The target is a YodC family protein from Enterobacteriaceae: MSNNSGGLRFKVGDIVYLVSGGPSMSVAEQVRDFKAERGWYYTGHYKCQWFSGKKLDHGVFPEESLTSTPPKP

The starting binder is a nanobody, numbered sequentially along its chain: QVQLQESGGGLVQAGDSLRLSCTTSGSTSNIIRMGWFRQAPGEEREFGASISRSGSTEYADSVKGRFTISRDNAKNTVYLQMNSLKAEDTAVYYCAAKARVGPRSSPVLIYWGQGTQVTVSS

Predicted structure:
Amino acid sequence: MSNNSGGLRFKVGDIVYLVSGGPSMSVAEQVRDFKAERGWYYTGHYKCQWFSGKKLDHGVFPEESLTSTPPKP
Amino acid sequence: QVQLQESGGGLVQAGDSLRLSCTTSGSTSNIIRMGWFRQAPGEEREFGASISRSGSTEYADSVKGRFTISRDNAKNTVYLQMNSLKAEDTAVYYCAAKARVGPRSSPVLIYWGQGTQVTVSS
């Protein structure tokens, strides 16, 4: 199903939504972690940004909470 | 949000010692591990050393025995003591902070400083 080496579901610049609703968000970062015995790896989380009024907000979300299709209310 | 500022870089000769500092500010209570990476021109950032909140350390083989990471929690500062420097240690050194970004089994984010140049001449 997913292609882990090149199959990250979302990339920087993608427009995504929380599956529960809310504003469109842009993907700002495919989150990675580092462990000495493993090196770098993607955690399956994404840092996303959006405007709340004039304020730029951000959050970090698991892939499973995100969709590229605007959710139906 | 975590901001990191490195200092202590410079030009030294092979065999010299140098101490780097990295001070954190912002939401520092969620930081669980800090470390140093380095990047030579045209290379990817390479792990150097890290230290956890509890004081547990890790080192890359290339620096083990020559570099020592330590921290002063009261100052929100970590240090990298670099001894017996070699030309191949020449790089931009980046401080990194790993922080939890949520309340539960939350993901981590890694924050980076701007880097400090270390140049080791022969």

Every structure here is a model, and every gain or loss in binding is computed rather than measured.

## Mutant 1

We begin with E58S+L109K, taking the starting nanobody as the reference. Its E58, in CDR2, rests against target A36, close to the like charge of E37. Its L109, in CDR3, lies on target V31 and V60.

Predicted affinity is much lower, and we keep the reference. No reliable bound structure emerges. Placing a charge against two valines seems the likelier problem, although we cannot separate the substitutions.

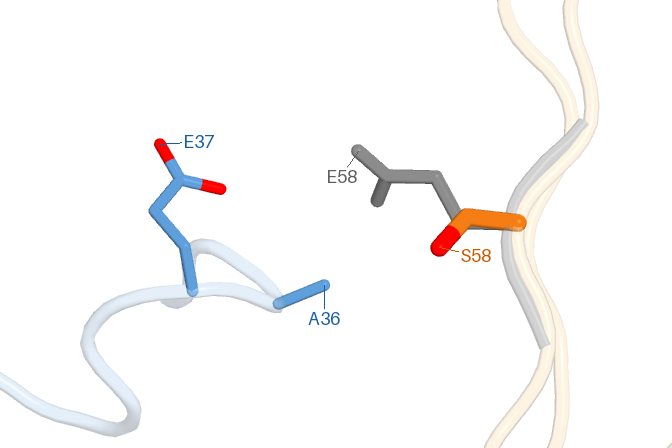
E58S overlaid on the reference pose near target A36 and E37, with the old side chain gray, the new one orange and target residues blue. Throughout, dashed lines are the polar contacts of just the one model drawn; a bond that most other predictions lack is treated as absent in the text.

## Mutant 2

Next comes S106D+P107A, in CDR3. S106 has no stable contact, while P107 sits against target H45 and V60.

The pair is predicted to strengthen binding and becomes the reference. A107 retains the H45 contact, and D106 just grazes target T43 and H45. Elsewhere, the nanobody's Q1 now packs and hydrogen-bonds with target H58. Removing proline may let the loop settle more comfortably, but either substitution could be responsible.

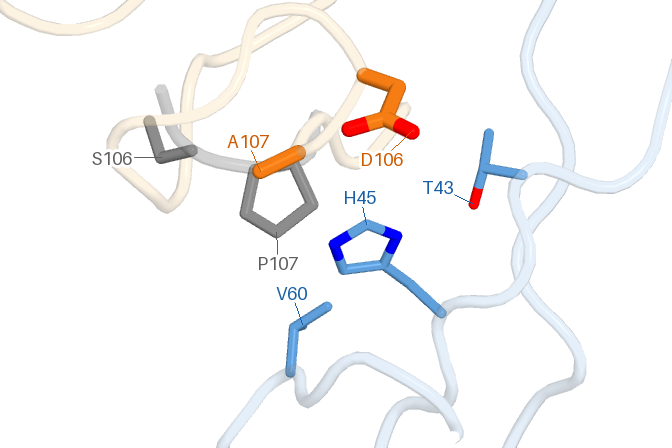
S106D+P107A with target T43, H45 and V60.

## Mutant 3

V108F+L109K replaces the valine that touches target D33 and the leucine that covers target V31 and V60.

Here predicted affinity is far lower, with no dependable pose, so neither is kept. L109K is common to this mutant and the first, which casts suspicion on the lysine: it would sit on a nonpolar patch near the target's positive K47. We learn little about F108 itself.

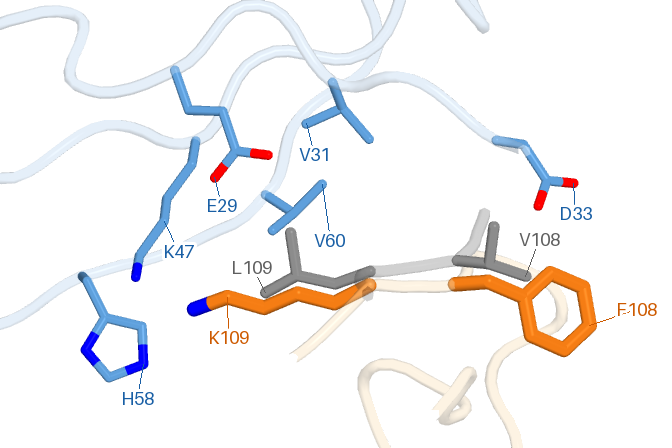
V108F+L109K overlaid on the reference pose, with target E29, V31, D33, K47, H58 and V60.

## Mutant 4

Now consider E58L+L109D. In the reference, E58 only brushes target A36, and L109 still contacts target V31 and V60.

This combination is predicted to weaken binding greatly and is dropped. The model cannot place it with confidence. Both charges at position 109 have now accompanied large losses, suggesting that the valines need a nonpolar partner, since burying a charge means stripping away its water.

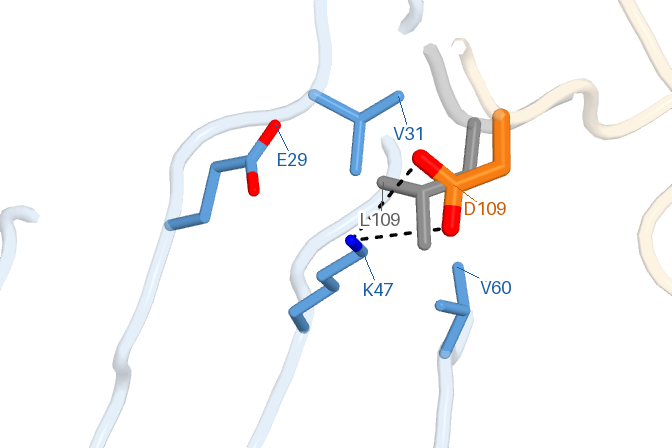
L109D with target E29, V31, K47 and V60.

## Mutant 5

R104G+V108S changes two CDR3 residues. R104 forms a salt bridge with target E64, and V108 leans on target D33.

Predicted affinity is much lower, and the reference stands. With no trustworthy pose, we can only reason from chemistry. Glycine cannot make the salt bridge and may loosen the loop, while serine offers less packing surface than valine. Either could contribute.

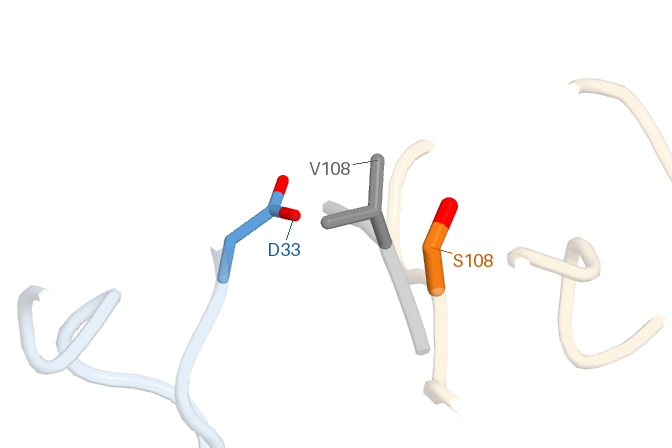
V108S beside target D33.

## Mutant 6

Take K98V+V108K+L109Y. The nanobody's K98 packs against target D33, forms a salt bridge with it, and hydrogen-bonds to the backbone of target F34. V108 also touches D33, and L109 meets target V31 and V60.

Together they are predicted to weaken binding severely, and we discard them. The binding mode is uncertain. A lysine at 108 apparently cannot make up for what is lost, though three simultaneous substitutions leave the cause open.

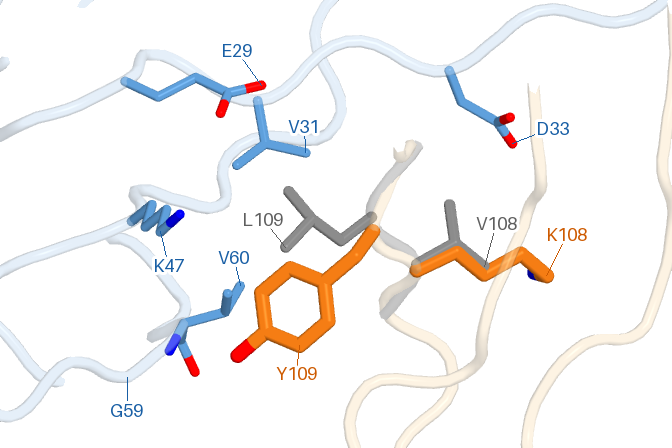
V108K+L109Y overlaid on the reference pose, with target E29, V31, D33, K47, G59 and V60.

## Mutant 7

In R104S+V108F+I110Y, the outgoing arginine pairs with target E64, the valine touches target D33, and the isoleucine lies against target D33 and W40.

Predicted affinity is higher, making this our new reference. F108 reaches target V31 as well as D33. Y110 keeps the isoleucine's packing and adds hydrogen bonds to D33 and the F34 backbone. The loop's A107 and L109 also pick up target V60 and K47, respectively.

There are costs: S104 has no lasting contact, Q1 leaves target H58, and K98 loses its bond to F34. The aromatic pair probably outweighs these losses, so the E64 salt bridge appears dispensable.

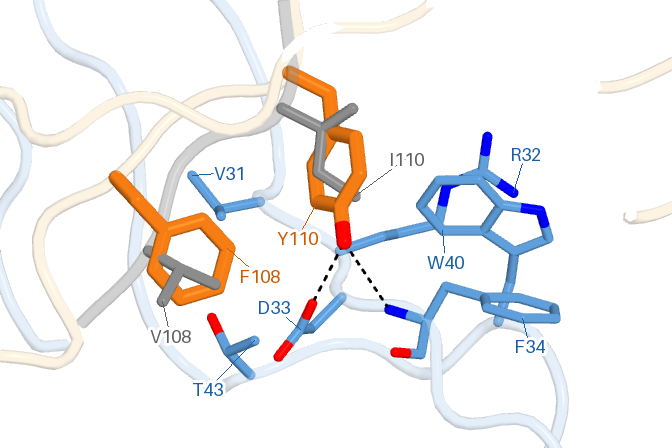
V108F+I110Y with target V31, R32, D33, F34, W40 and T43.

## Mutant 8

We turn to V101I+F108V+Y110M. In CDR3, V101 touches target V60, F108 spans target V31 and D33, and Y110 packs on target D33 and W40 while hydrogen-bonding to D33 and F34.

The result is a much lower predicted affinity, and the reference is unchanged. I101 still meets V60, but V108 misses V31, and M110 holds only W40. K98 regains its bond to F34, evidently without compensating. Removing both rings is the likely cause.

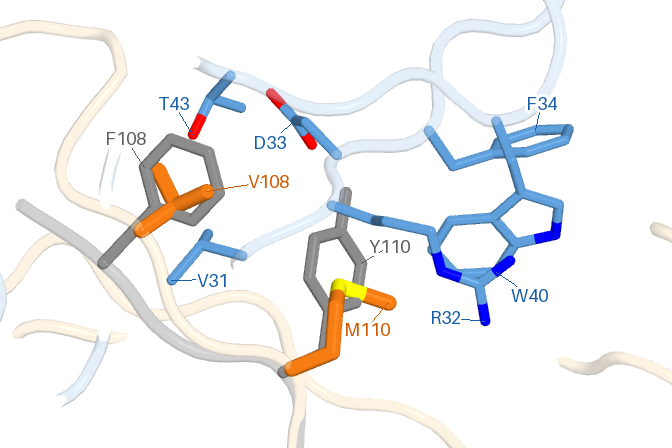
F108V+Y110M with target V31, R32, D33, F34, W40 and T43.

## Mutant 9

V101I+A107L+Y110F alters two residues that contact target V60, along with the tyrosine that touches target W40 and hydrogen-bonds to D33 and F34.

Binding is predicted to weaken sharply, so we set this aside. F110 packs against D33, F34 and W40, but without a hydroxyl it makes neither hydrogen bond. I101 stays on V60, L107 moves to target H45, and F108 loses target V31. A ring alone seems insufficient at 110, though the bulkier 107 may share the blame.

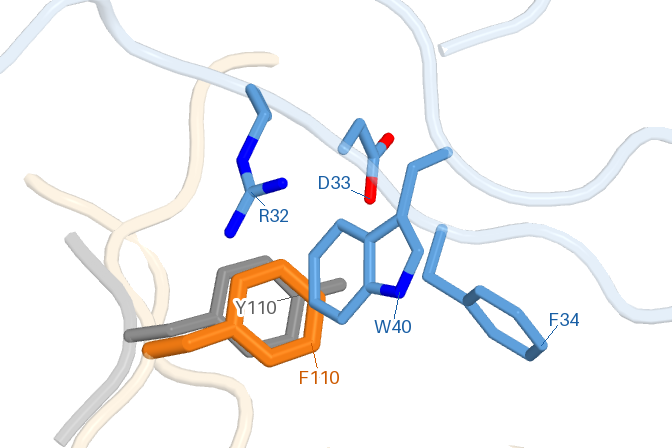
Y110F with target R32, D33, F34 and W40.

## Mutant 10

With F108I+L109M, we replace the ring lying on target V31 and D33 and the leucine that now contacts target K47 and V60.

Predicted affinity is lower, and we stay with the reference. M109 keeps both of leucine's partners. I108 touches only D33, and the nanobody's A107 slips off V60. The shorter, branched side chain at 108 probably lacks the reach to cover V31.

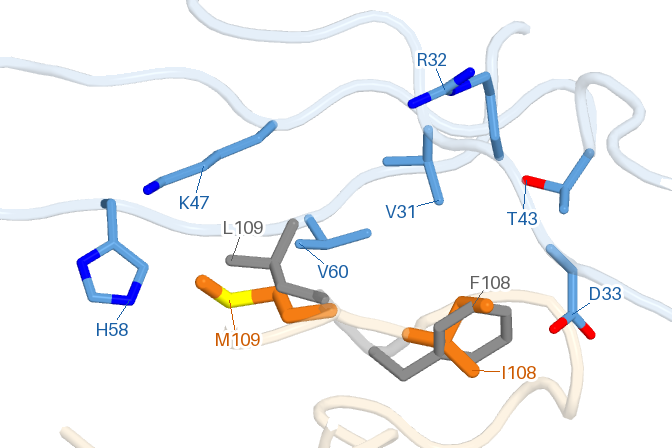
F108I+L109M with target V31, R32, D33, T43, K47, H58 and V60.

## Mutant 11

A107I+F108W enlarges two neighbors: A107, which touches target V60, and F108, which rests on target V31 and D33.

The mutant is predicted to weaken binding substantially and is not kept. Yet I107 retains V60, and W108 extends its contacts to target R32 and T43, while D106 loses its packing on target H45. These contacts do not readily explain the loss; the extra bulk may strain the loop.

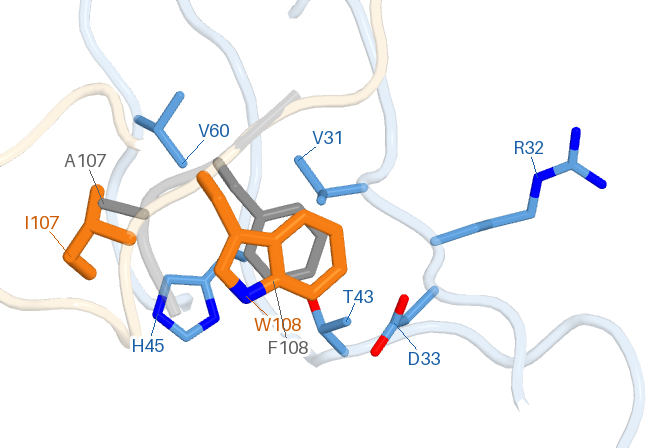
A107I+F108W with target V31, R32, D33, T43, H45 and V60.

## Mutant 12

For N30R+I32L we move to CDR1, where neither original residue makes a persistent contact with the target.

Predicted affinity is higher, and both substitutions enter the reference. Neither new residue makes a persistent contact either, and D106 stops packing against target H45. The interface offers no direct explanation. An effect on loop shape or overall charge is possible, but that is conjecture.

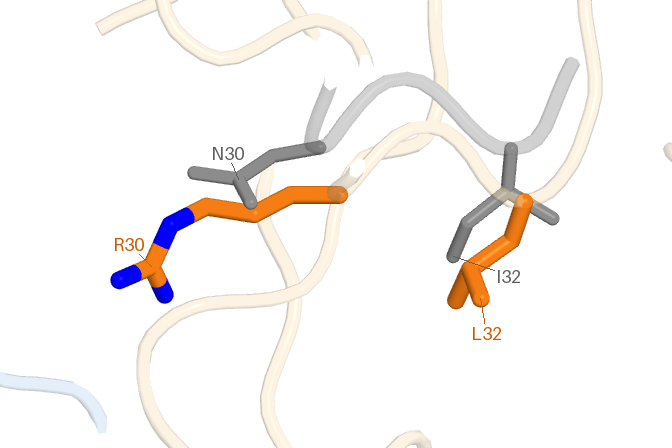
N30R+I32L, with no target residue near enough to be drawn.

## Mutant 13

L32I+S105G+Y110I changes two residues without stable target contacts, plus the tyrosine that engages target D33, F34 and W40.

This set is predicted to weaken binding greatly, and the reference holds. I32 and G105 remain out of contact. I110 touches only W40, with both hydrogen bonds gone. That is the most plausible cause, although L32I also undoes part of the previous gain's pair of substitutions.

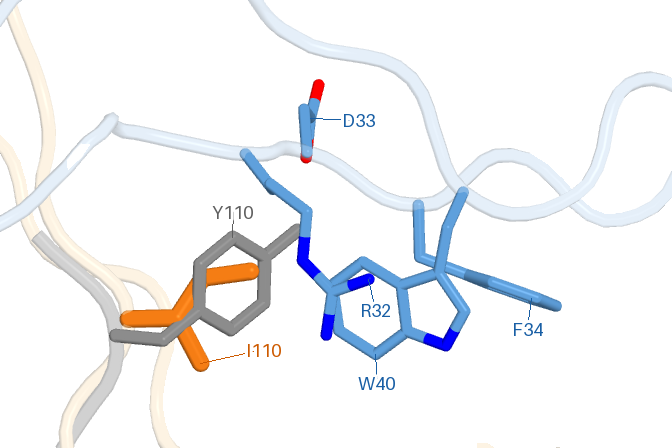
Y110I with target R32, D33, F34 and W40.

## Mutant 14

Now we test K98R+D106L. K98 makes the salt bridge to target D33, and in this reference the backbone of D106 hydrogen-bonds to target H45.

Predicted affinity is far lower, so neither goes forward. R98 preserves the salt bridge, whereas L106 has no steady contact. Leucine has the same backbone groups as aspartate, so it may act by repositioning the loop. A poorer fit for the larger arginine is also possible.

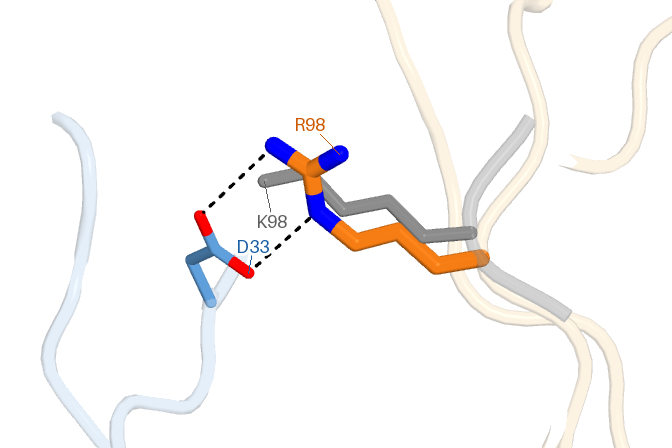
K98R beside target D33.

## Mutant 15

In E58Q+F108V, the outgoing glutamate sits near the like-charged target E37, and the phenylalanine covers target V31 and D33.

The pair is predicted to weaken binding, and we retain the reference. Q58 removes the charge repulsion but scarcely contacts target A36. V108 loses V31, and A107 loses target V60, even as D106 gains contacts with target T43 and H45. The pattern echoes F108I, again suggesting that the ring helps seat the loop.

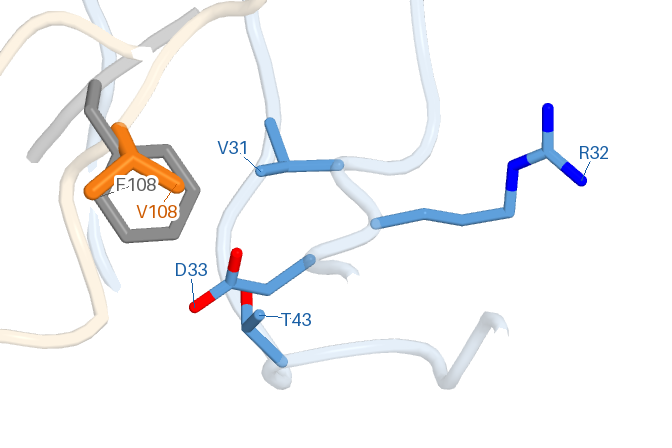
F108V with target V31, R32, D33 and T43.

## Mutant 16

A107F+Y110E replaces the alanine against target V60 and the tyrosine that packs on target D33 and W40 and bonds to D33 and F34.

We get a much lower predicted affinity and no credible pose, and the mutant is dropped. Glutamate would put a negative charge beside D33 while removing the ring from W40. Phenylalanine at 107 may add crowding.

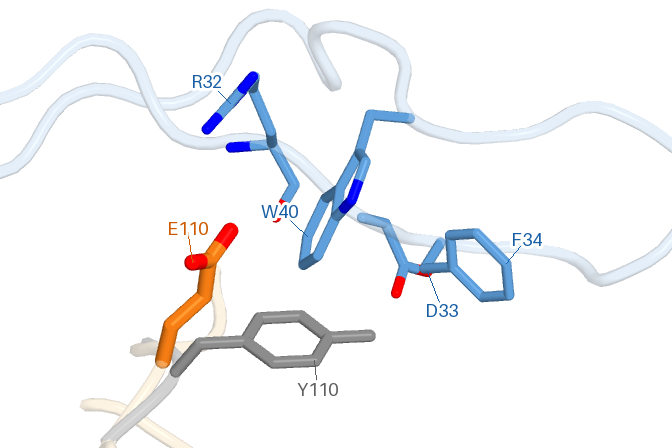
Y110E overlaid on the reference pose, with target R32, D33, F34 and W40.

## Mutant 17

Consider S104G+D106Y+A107P. S104 has no stable contact, D106 bonds through its backbone to target H45, and A107 touches target V60.

These are predicted to weaken binding markedly, leaving the reference in place. G104 stays out of contact, P107 keeps V60, and Y106 packs on H45 without the hydrogen bond. Glycine and proline both alter backbone preferences, so a changed loop shape is a reasonable guess.

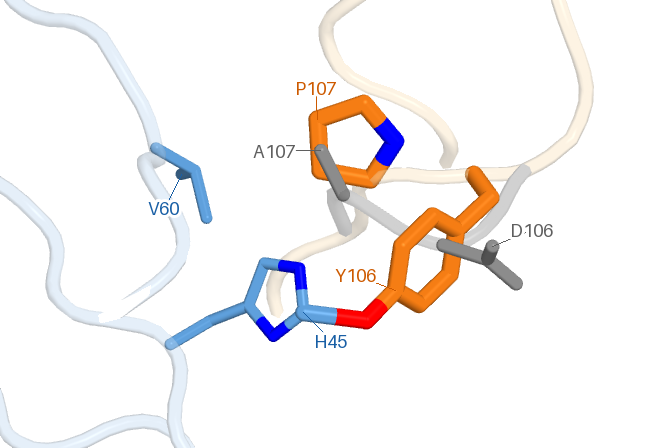
D106Y+A107P with target H45 and V60.

## What the target wants

The best design overall is mutant 12, carrying N30R+I32L+R104S+S106D+P107A+V108F+I110Y: QVQLQESGGGLVQAGDSLRLSCTTSGSTSRILRMGWFRQAPGEEREFGASISRSGSTEYADSVKGRFTISRDNAKNTVYLQMNSLKAEDTAVYYCAAKARVGPSSDAFLYYWGQGTQVTVSS

Its interface is modelled with confidence, and its predicted affinity is much higher than that of the starting nanobody.

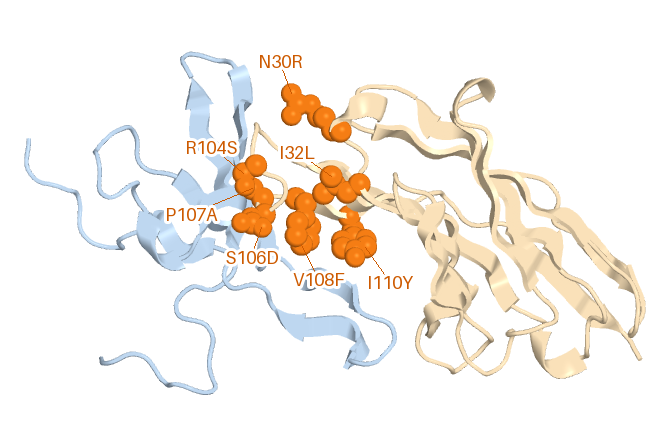
The final complex, with the target pale blue, the binder pale orange and side chains that differ from the start as orange spheres.

The predictions favor a CDR3 built around target D33. That means a positive residue at binder position 98 for the salt bridge, a tyrosine at 110 to hydrogen-bond with D33 and the F34 backbone while packing on W40, and a phenylalanine at 108 to reach V31. Nonpolar V101, A107 and L109 cover target V60, and D106 presents its backbone to H45. Framework residues F37, F47 and W112, never varied here, cover target F34 and W40. R30 and L32 are favored as a pair, for reasons that remain unclear.

The same predictions argue against charge at 109, bulk at 107, large hydrophobic residues at 106, anything smaller or larger than phenylalanine among those tried at 108, and loss of the tyrosine at 110. Because every mutant combines substitutions, these preferences are inferred from recurring patterns.